Researcher: The target is dihydroorotate dehydrogenase from Alphaproteobacteria.

Target sequence: MKNTIYKILRETEWKNFQSENIFTGSVHDKRDGFIHMSANTQLMGTLDKHYVDIKTIILAQFDAKLLQGVKWEISRGGEKFPHIYGTLTASALKQYWTLEAGENSRFTLPKNI

Starting binder sequence: QSIAELLDDPNIDEKQADKIFVRIQTDPNLTDDDKRRLLRALGGFVVSGGDIEKMRKTMREIVEAARSQ

Modeller: All structures and effects here come from computational predictions of the interface, not from measurements.

Researcher: What happens on mutating binder valine 22 to glutamine, leucine 39 to lysine and arginine 40 to glutamate?

Modeller: The design ranks far worse than the start, with no reliable placement on the target. The original residues rest against target Ile22, Gly33 and Asp32, respectively. Making two hydrophobic contacts polar could hurt, as could putting an acid beside target Asp32.

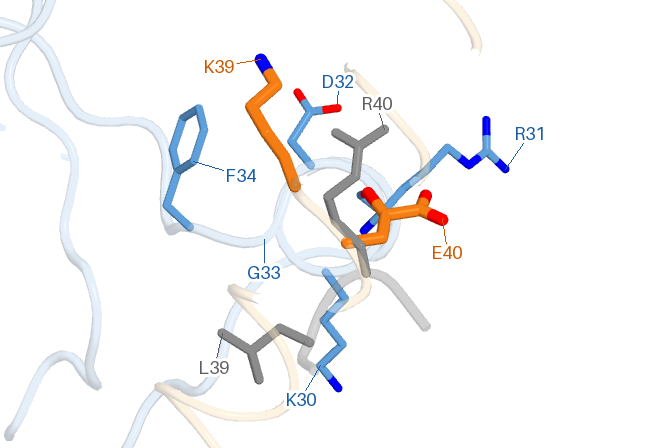
Arginine 40 to glutamate and leucine 39 to lysine near target Asp32 and Gly33, with old side chains gray, new ones orange and target residues blue. In every panel, a dashed line is a polar contact in that particular model; the text counts only contacts that most of the models share.

Researcher: What about serine 48 to aspartate?

Modeller: Predicted affinity is much higher, and this becomes the incumbent. The serine has no stable partner, whereas the aspartate, on binder helix 3, forms a salt bridge with target Arg31. That charge pairing probably drives the gain, though binder Lys35 also picks up contacts with target Tyr85.

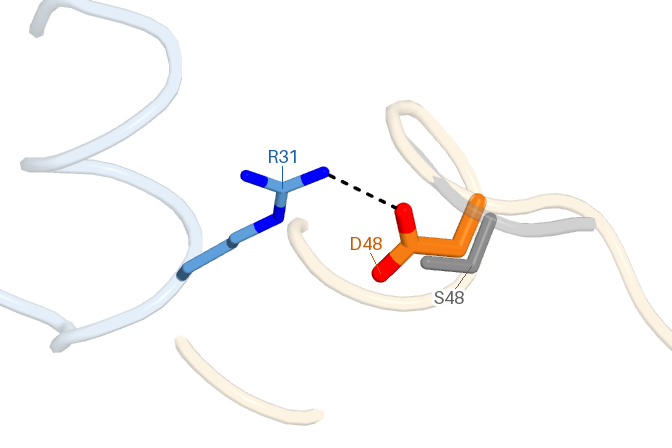
Serine 48 to aspartate beside target Arg31.

Researcher: And glutamine 25 to tyrosine, valine 47 to leucine and aspartate 48 to glutamate?

Modeller: Together they are predicted to weaken binding greatly, and no dependable pose emerges. In the incumbent, Gln25 hydrogen-bonds to the target backbone at Thr24 and Gly86, Val47 packs against the target, and Asp48 pairs with target Arg31. All three replacements are larger and may fit poorly.

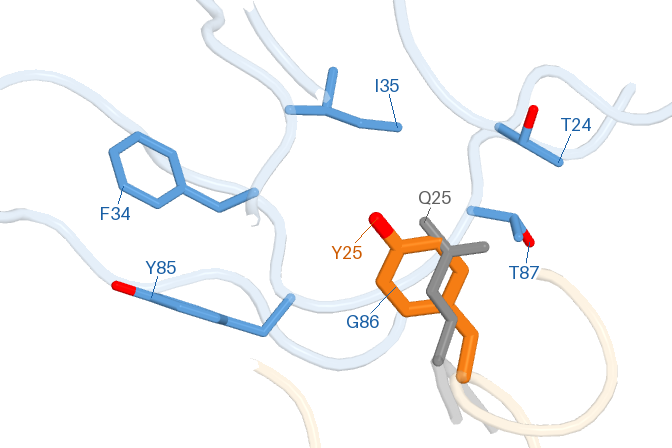
Glutamine 25 to tyrosine near target Thr24, Gly86 and Thr87.

Researcher: How do glutamine 16 to methionine, aspartate 18 to asparagine and arginine 67 to glutamine fare?

Modeller: The modelled interface improves greatly, and all three join Asp48 in the incumbent. Binder Asp18 only grazes target Thr24 and Lys30, while Asn18 packs against target Ile22. Elsewhere on helix 2, binder Glu14 gains a hydrogen bond to target Asn16, and binder Gln25 trades its backbone partner at target Thr24 for Gln68. Binder positions 16 and 67 make no lasting contact before or after, so Asn18 is a plausible cause, but it is not tested alone.

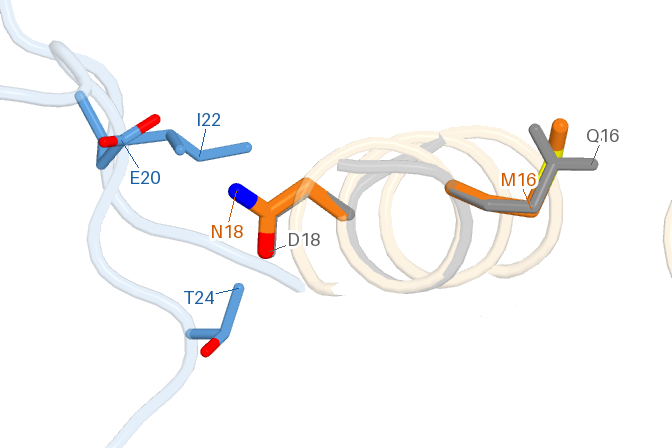
Aspartate 18 to asparagine and glutamine 16 to methionine with target Glu20, Ile22 and Thr24, the old binder overlaid on the new pose.

Researcher: What does arginine 36 to asparagine do?

Modeller: It ranks worse than the incumbent. Arginine hydrogen-bonds to the backbone of target Asp32 and lies against Gly33, Phe34 and Tyr85. Asparagine still bonds to that backbone and touches Tyr85, but loses the packing on Gly33 and Phe34, suggesting that hydrogen bonds alone are insufficient here.

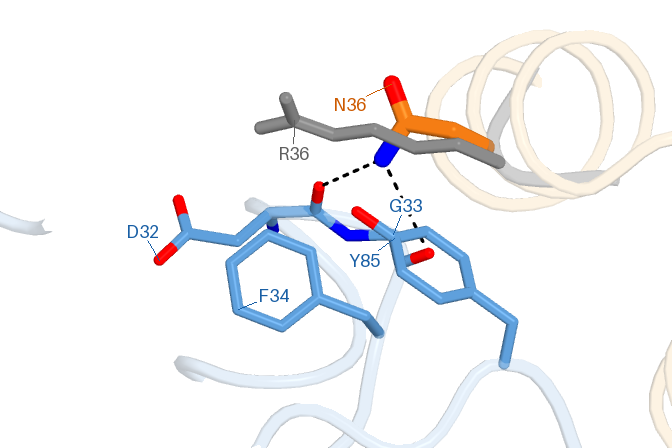
Arginine 36 to asparagine with target Asp32, Gly33, Phe34 and Tyr85.

Researcher: And threonine 26 to glutamate, leucine 39 to arginine and aspartate 48 to serine?

Modeller: Predicted affinity is far lower, and the binder's position becomes uncertain. Serine cannot keep the salt bridge to target Arg31, and arginine brings charge where leucine covers target Gly33 and Tyr85. Either could matter, as could the new acid near target Gln68.

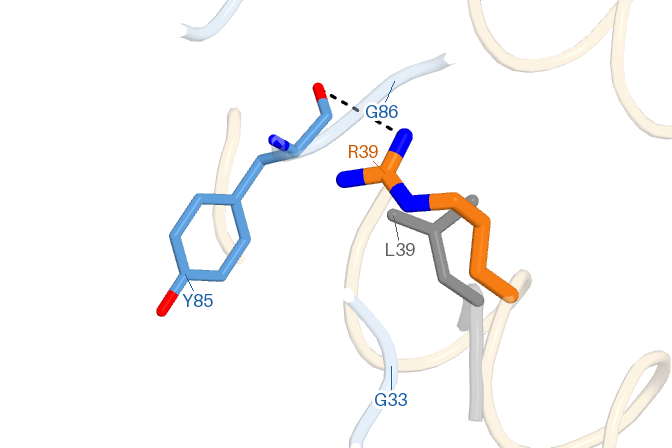
Leucine 39 to arginine near target Gly33 and Tyr85.

Researcher: What about valine 22 to alanine, threonine 26 to glutamate and valine 47 to isoleucine?

Modeller: The modelled interface deteriorates sharply. Binder positions 22 and 26 remain marginal contacts, while Ile47 keeps target Val27 and exchanges Lys30 for Arg31. Binder Glu14 and Asn18 lose their partners, target Asn16 and Ile22, which suggests a shift of helix 2 without identifying the mutation responsible.

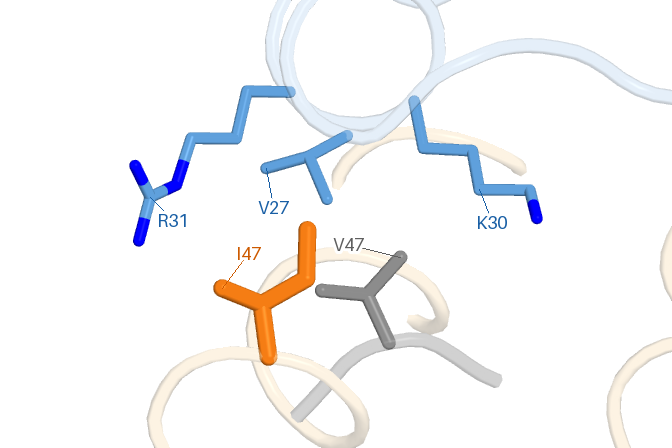
Valine 47 to isoleucine beside target Val27, Lys30 and Arg31.

Researcher: How about phenylalanine 21 to serine, threonine 26 to serine and aspartate 48 to glutamate?

Modeller: This design ranks far below the incumbent. Glu48 preserves the salt bridge with target Arg31, but neither serine holds a contact. Losing the phenyl ring's packing against target Thr24 seems costlier than losing threonine's light touch on target Gln68.

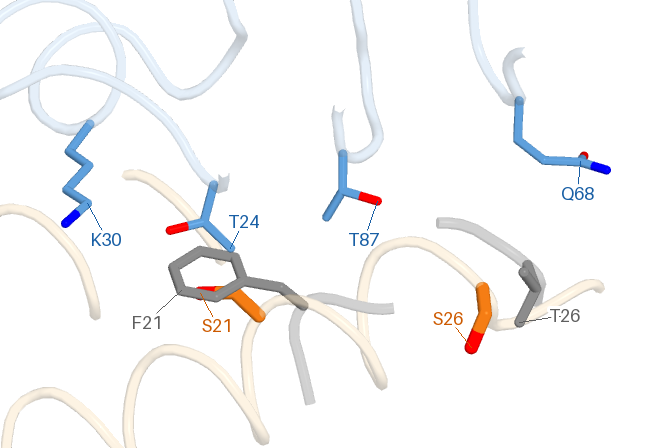
Phenylalanine 21 to serine and threonine 26 to serine with target Thr24 and Gln68.

Researcher: What follows from glutamine 25 to glutamate?

Modeller: It is predicted to weaken binding. Glutamate retains the packing on target Gln68, Gly86 and Thr87 and the hydrogen bonds to Thr87, but loses the bond to the Gln68 backbone. The likely reason is that an amide can donate a hydrogen bond to a backbone carbonyl, and a carboxylate cannot.

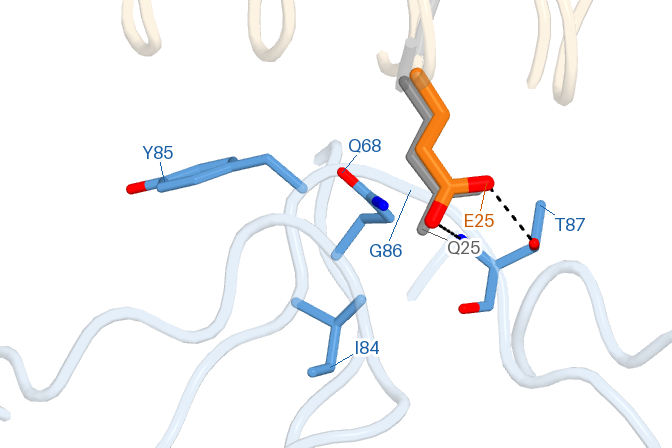
Glutamine 25 to glutamate with target Gln68, Gly86 and Thr87.

Researcher: And asparagine 18 to tryptophan, arginine 40 to glutamate and aspartate 48 to glutamine?

Modeller: Predicted affinity drops steeply, leaving no trustworthy pose to inspect. Tryptophan may crowd target Ile22, glutamate may repel target Asp32 where arginine packs, and glutamine lacks the charge to pair with target Arg31. Their effects cannot be separated.

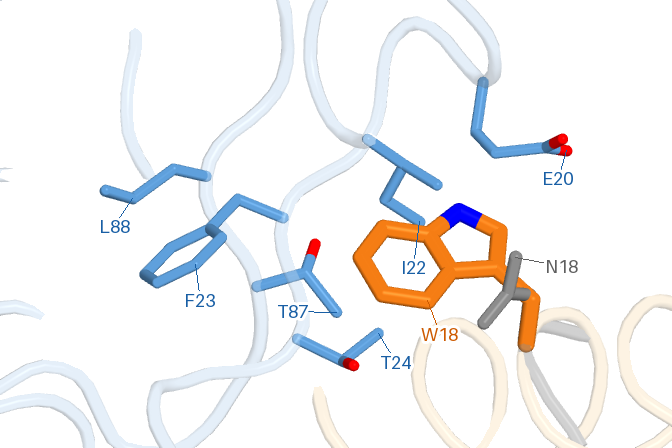
Asparagine 18 to tryptophan near target Ile22 and Thr24, the variant overlaid on the earlier pose.

Researcher: What does glycine 43 to tryptophan do?

Modeller: It ranks much worse, and the binder cannot be placed with confidence. The glycine just brushes target Lys30 and lies between contacting residues of helix 3. Having no side chain probably lets the helix approach closely, which a bulky indole would prevent.

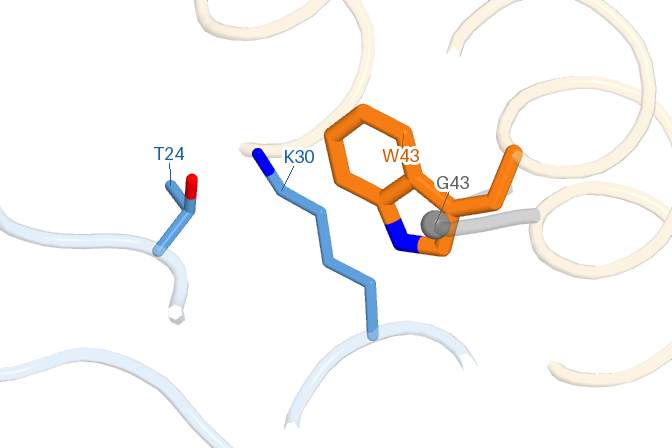
Glycine 43 to tryptophan near target Thr24 and Lys30.

Researcher: How do asparagine 18 to histidine, phenylalanine 21 to tyrosine and valine 47 to leucine fare?

Modeller: The modelled interface deteriorates. His18 hydrogen-bonds to target Glu20 instead of packing on Ile22, Tyr21 moves from target Thr24 to Lys30, and Leu47 swaps target Lys30 for Arg31. Each finds a partner, but binder Glu14 and Gln25 lose their bonds to target Asn16 and Gln68, so the new contacts may not repay the old.

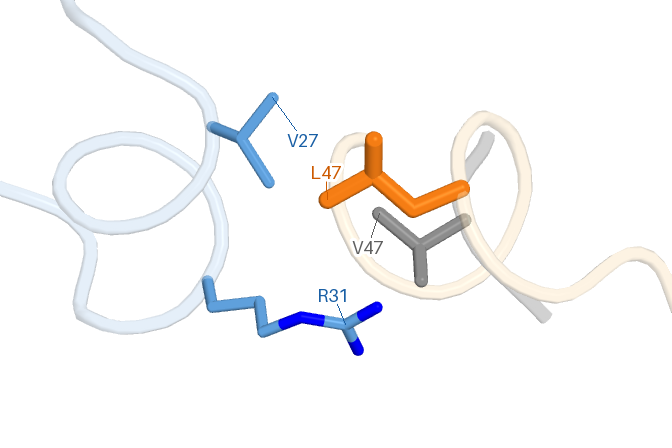
Valine 47 to leucine with target Val27 and Arg31, the old binder overlaid on the new pose.

Researcher: And threonine 26 to serine alone?

Modeller: Predicted affinity is essentially unchanged, and the incumbent keeps threonine. Both residues only skim target Gln68, so the methyl group appears dispensable. That points to Ser21 or Glu48 as the liability in the earlier design containing this mutation.

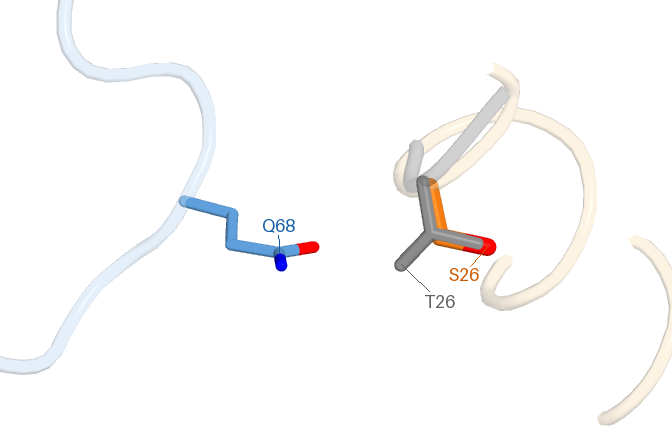
Threonine 26 to serine beside target Gln68.

Researcher: What about glutamine 25 to tryptophan, arginine 36 to leucine and arginine 40 to serine?

Modeller: Binding is predicted to be far weaker, with no well-defined complex. The mutations replace two side chains that hydrogen-bond to the target backbone and shorten a third that rests on target Arg31 and Asp32. Disturbing both contacting helices at once may be too much.

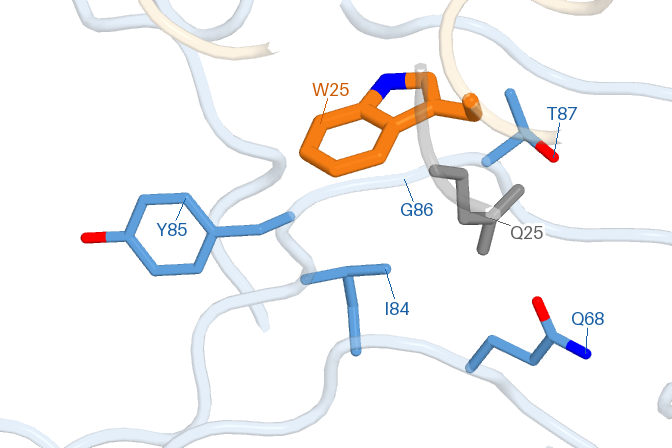
Glutamine 25 to tryptophan near target Gln68, Gly86 and Thr87.

Researcher: What happens with leucine 39 to methionine?

Modeller: The design ranks about level, so leucine stays. Methionine keeps target Gly33 and touches Lys30 in place of Tyr85, suggesting that either hydrophobic chain serves. Binder Glu14 and Asn18 lose their incumbent contacts here too, so that loss alone is a poor explanation for other designs' setbacks.

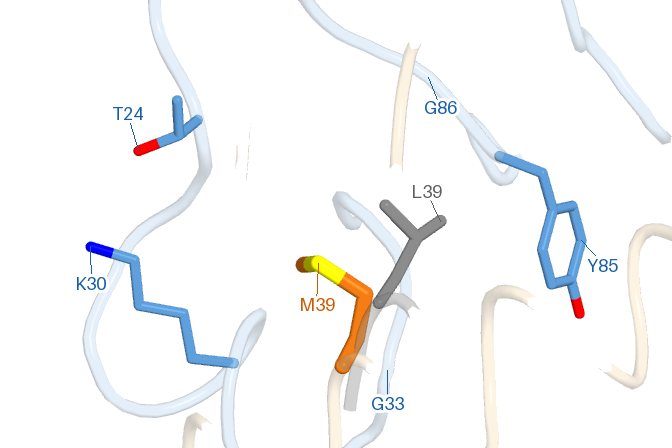
Leucine 39 to methionine with target Lys30, Gly33 and Tyr85.

Researcher: And binder valine 22 to alanine, aspartate 32 to glutamate and arginine 36 to glutamine?

Modeller: Predicted affinity is much lower. Binder Glu32 stays against target Tyr85 but loses aspartate's salt bridge with target Lys71, so conserving charge does not guarantee conserving a pairing. Gln36 keeps arginine's contacts without its charge, and Ala22 remains peripheral. The lost bridge and lost positive charge are both candidates.

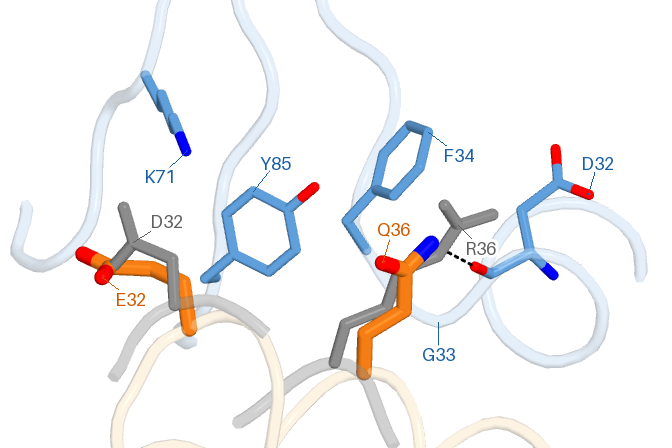
Binder arginine 36 to glutamine and aspartate 32 to glutamate with target Phe34, Lys71 and Tyr85.

Researcher: How does arginine 36 to tryptophan fare?

Modeller: It ranks far worse. Like arginine, tryptophan bonds to the backbone of target Asp32 and packs on Gly33, Phe34 and Tyr85, so the local contacts do not explain the drop. Arginine's charge or flexibility may matter beside this acidic and aromatic patch.

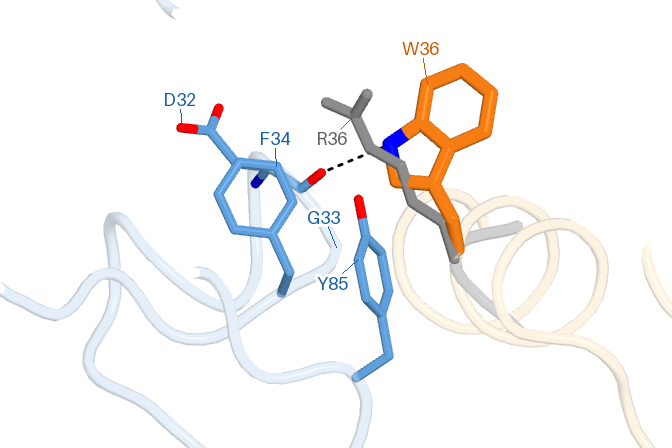
Arginine 36 to tryptophan with target Asp32, Gly33, Phe34 and Tyr85.

Researcher: What about arginine 36 to lysine, valine 46 to alanine and aspartate 48 to tyrosine?

Modeller: The modelled interface deteriorates severely. Lys36 keeps the charge but loses the backbone bond to target Asp32 and the packing on Tyr85. Ala46 no longer reaches target Lys30, and Tyr48 reduces the salt bridge with target Arg31 to a glancing contact. Any of these could contribute.

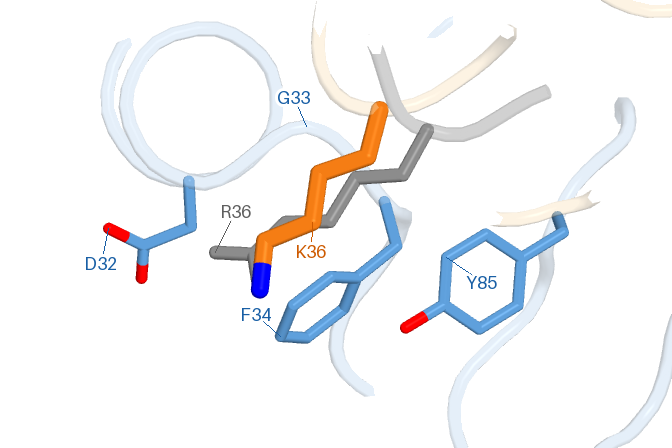
Arginine 36 to lysine with target Asp32, Gly33, Phe34 and Tyr85.

Researcher: Which design is best overall?

Modeller: The one carrying glutamine 16 to methionine, aspartate 18 to asparagine, serine 48 to aspartate and arginine 67 to glutamine. It ranks far better than the start, and its interface is confidently predicted.

Final binder sequence: QSIAELLDDPNIDEKMANKIFVRIQTDPNLTDDDKRRLLRALGGFVVDGGDIEKMRKTMREIVEAAQSQ

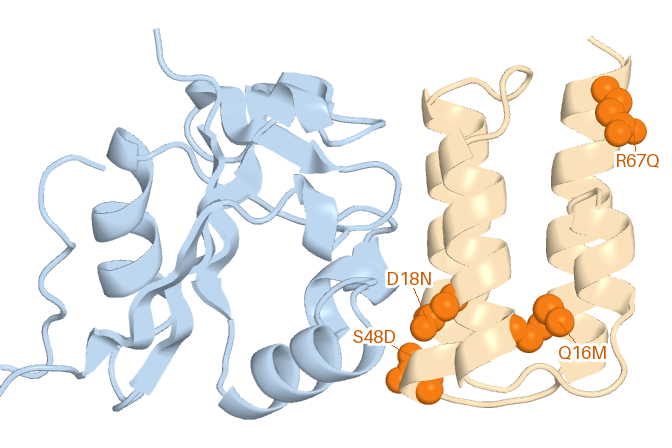
The final complex, with the target pale blue, the binder pale orange and side chains that differ from the start as orange spheres.

Researcher: What does this target want from a binder?

Modeller: On helix 3, the predictions favor aspartate at 48 to pair with target Arg31, and arginine at 36 to bond to the backbone of target Asp32 while covering Gly33, Phe34 and Tyr85. On helix 2, they favor glutamine at 25, whose amide engages target Gln68 and Thr87. Single mutations support all three choices.

Evidence from combined mutations is less direct. It favors aspartate at binder position 32 for target Lys71, arginine at 40 beside target Asp32, asparagine at 18 against target Ile22, phenylalanine at 21 on target Thr24, and valines at 46 and 47 around target Lys30 and Val27. Binder position 39 accepts leucine or methionine, and 26 accepts threonine or serine.

The predictions argue against bulk at binder position 43, an acid at 25, and asparagine or tryptophan at 36. Every design that gives up either salt bridge also ranks far worse, although always with other mutations alongside, so the predictions favor keeping both.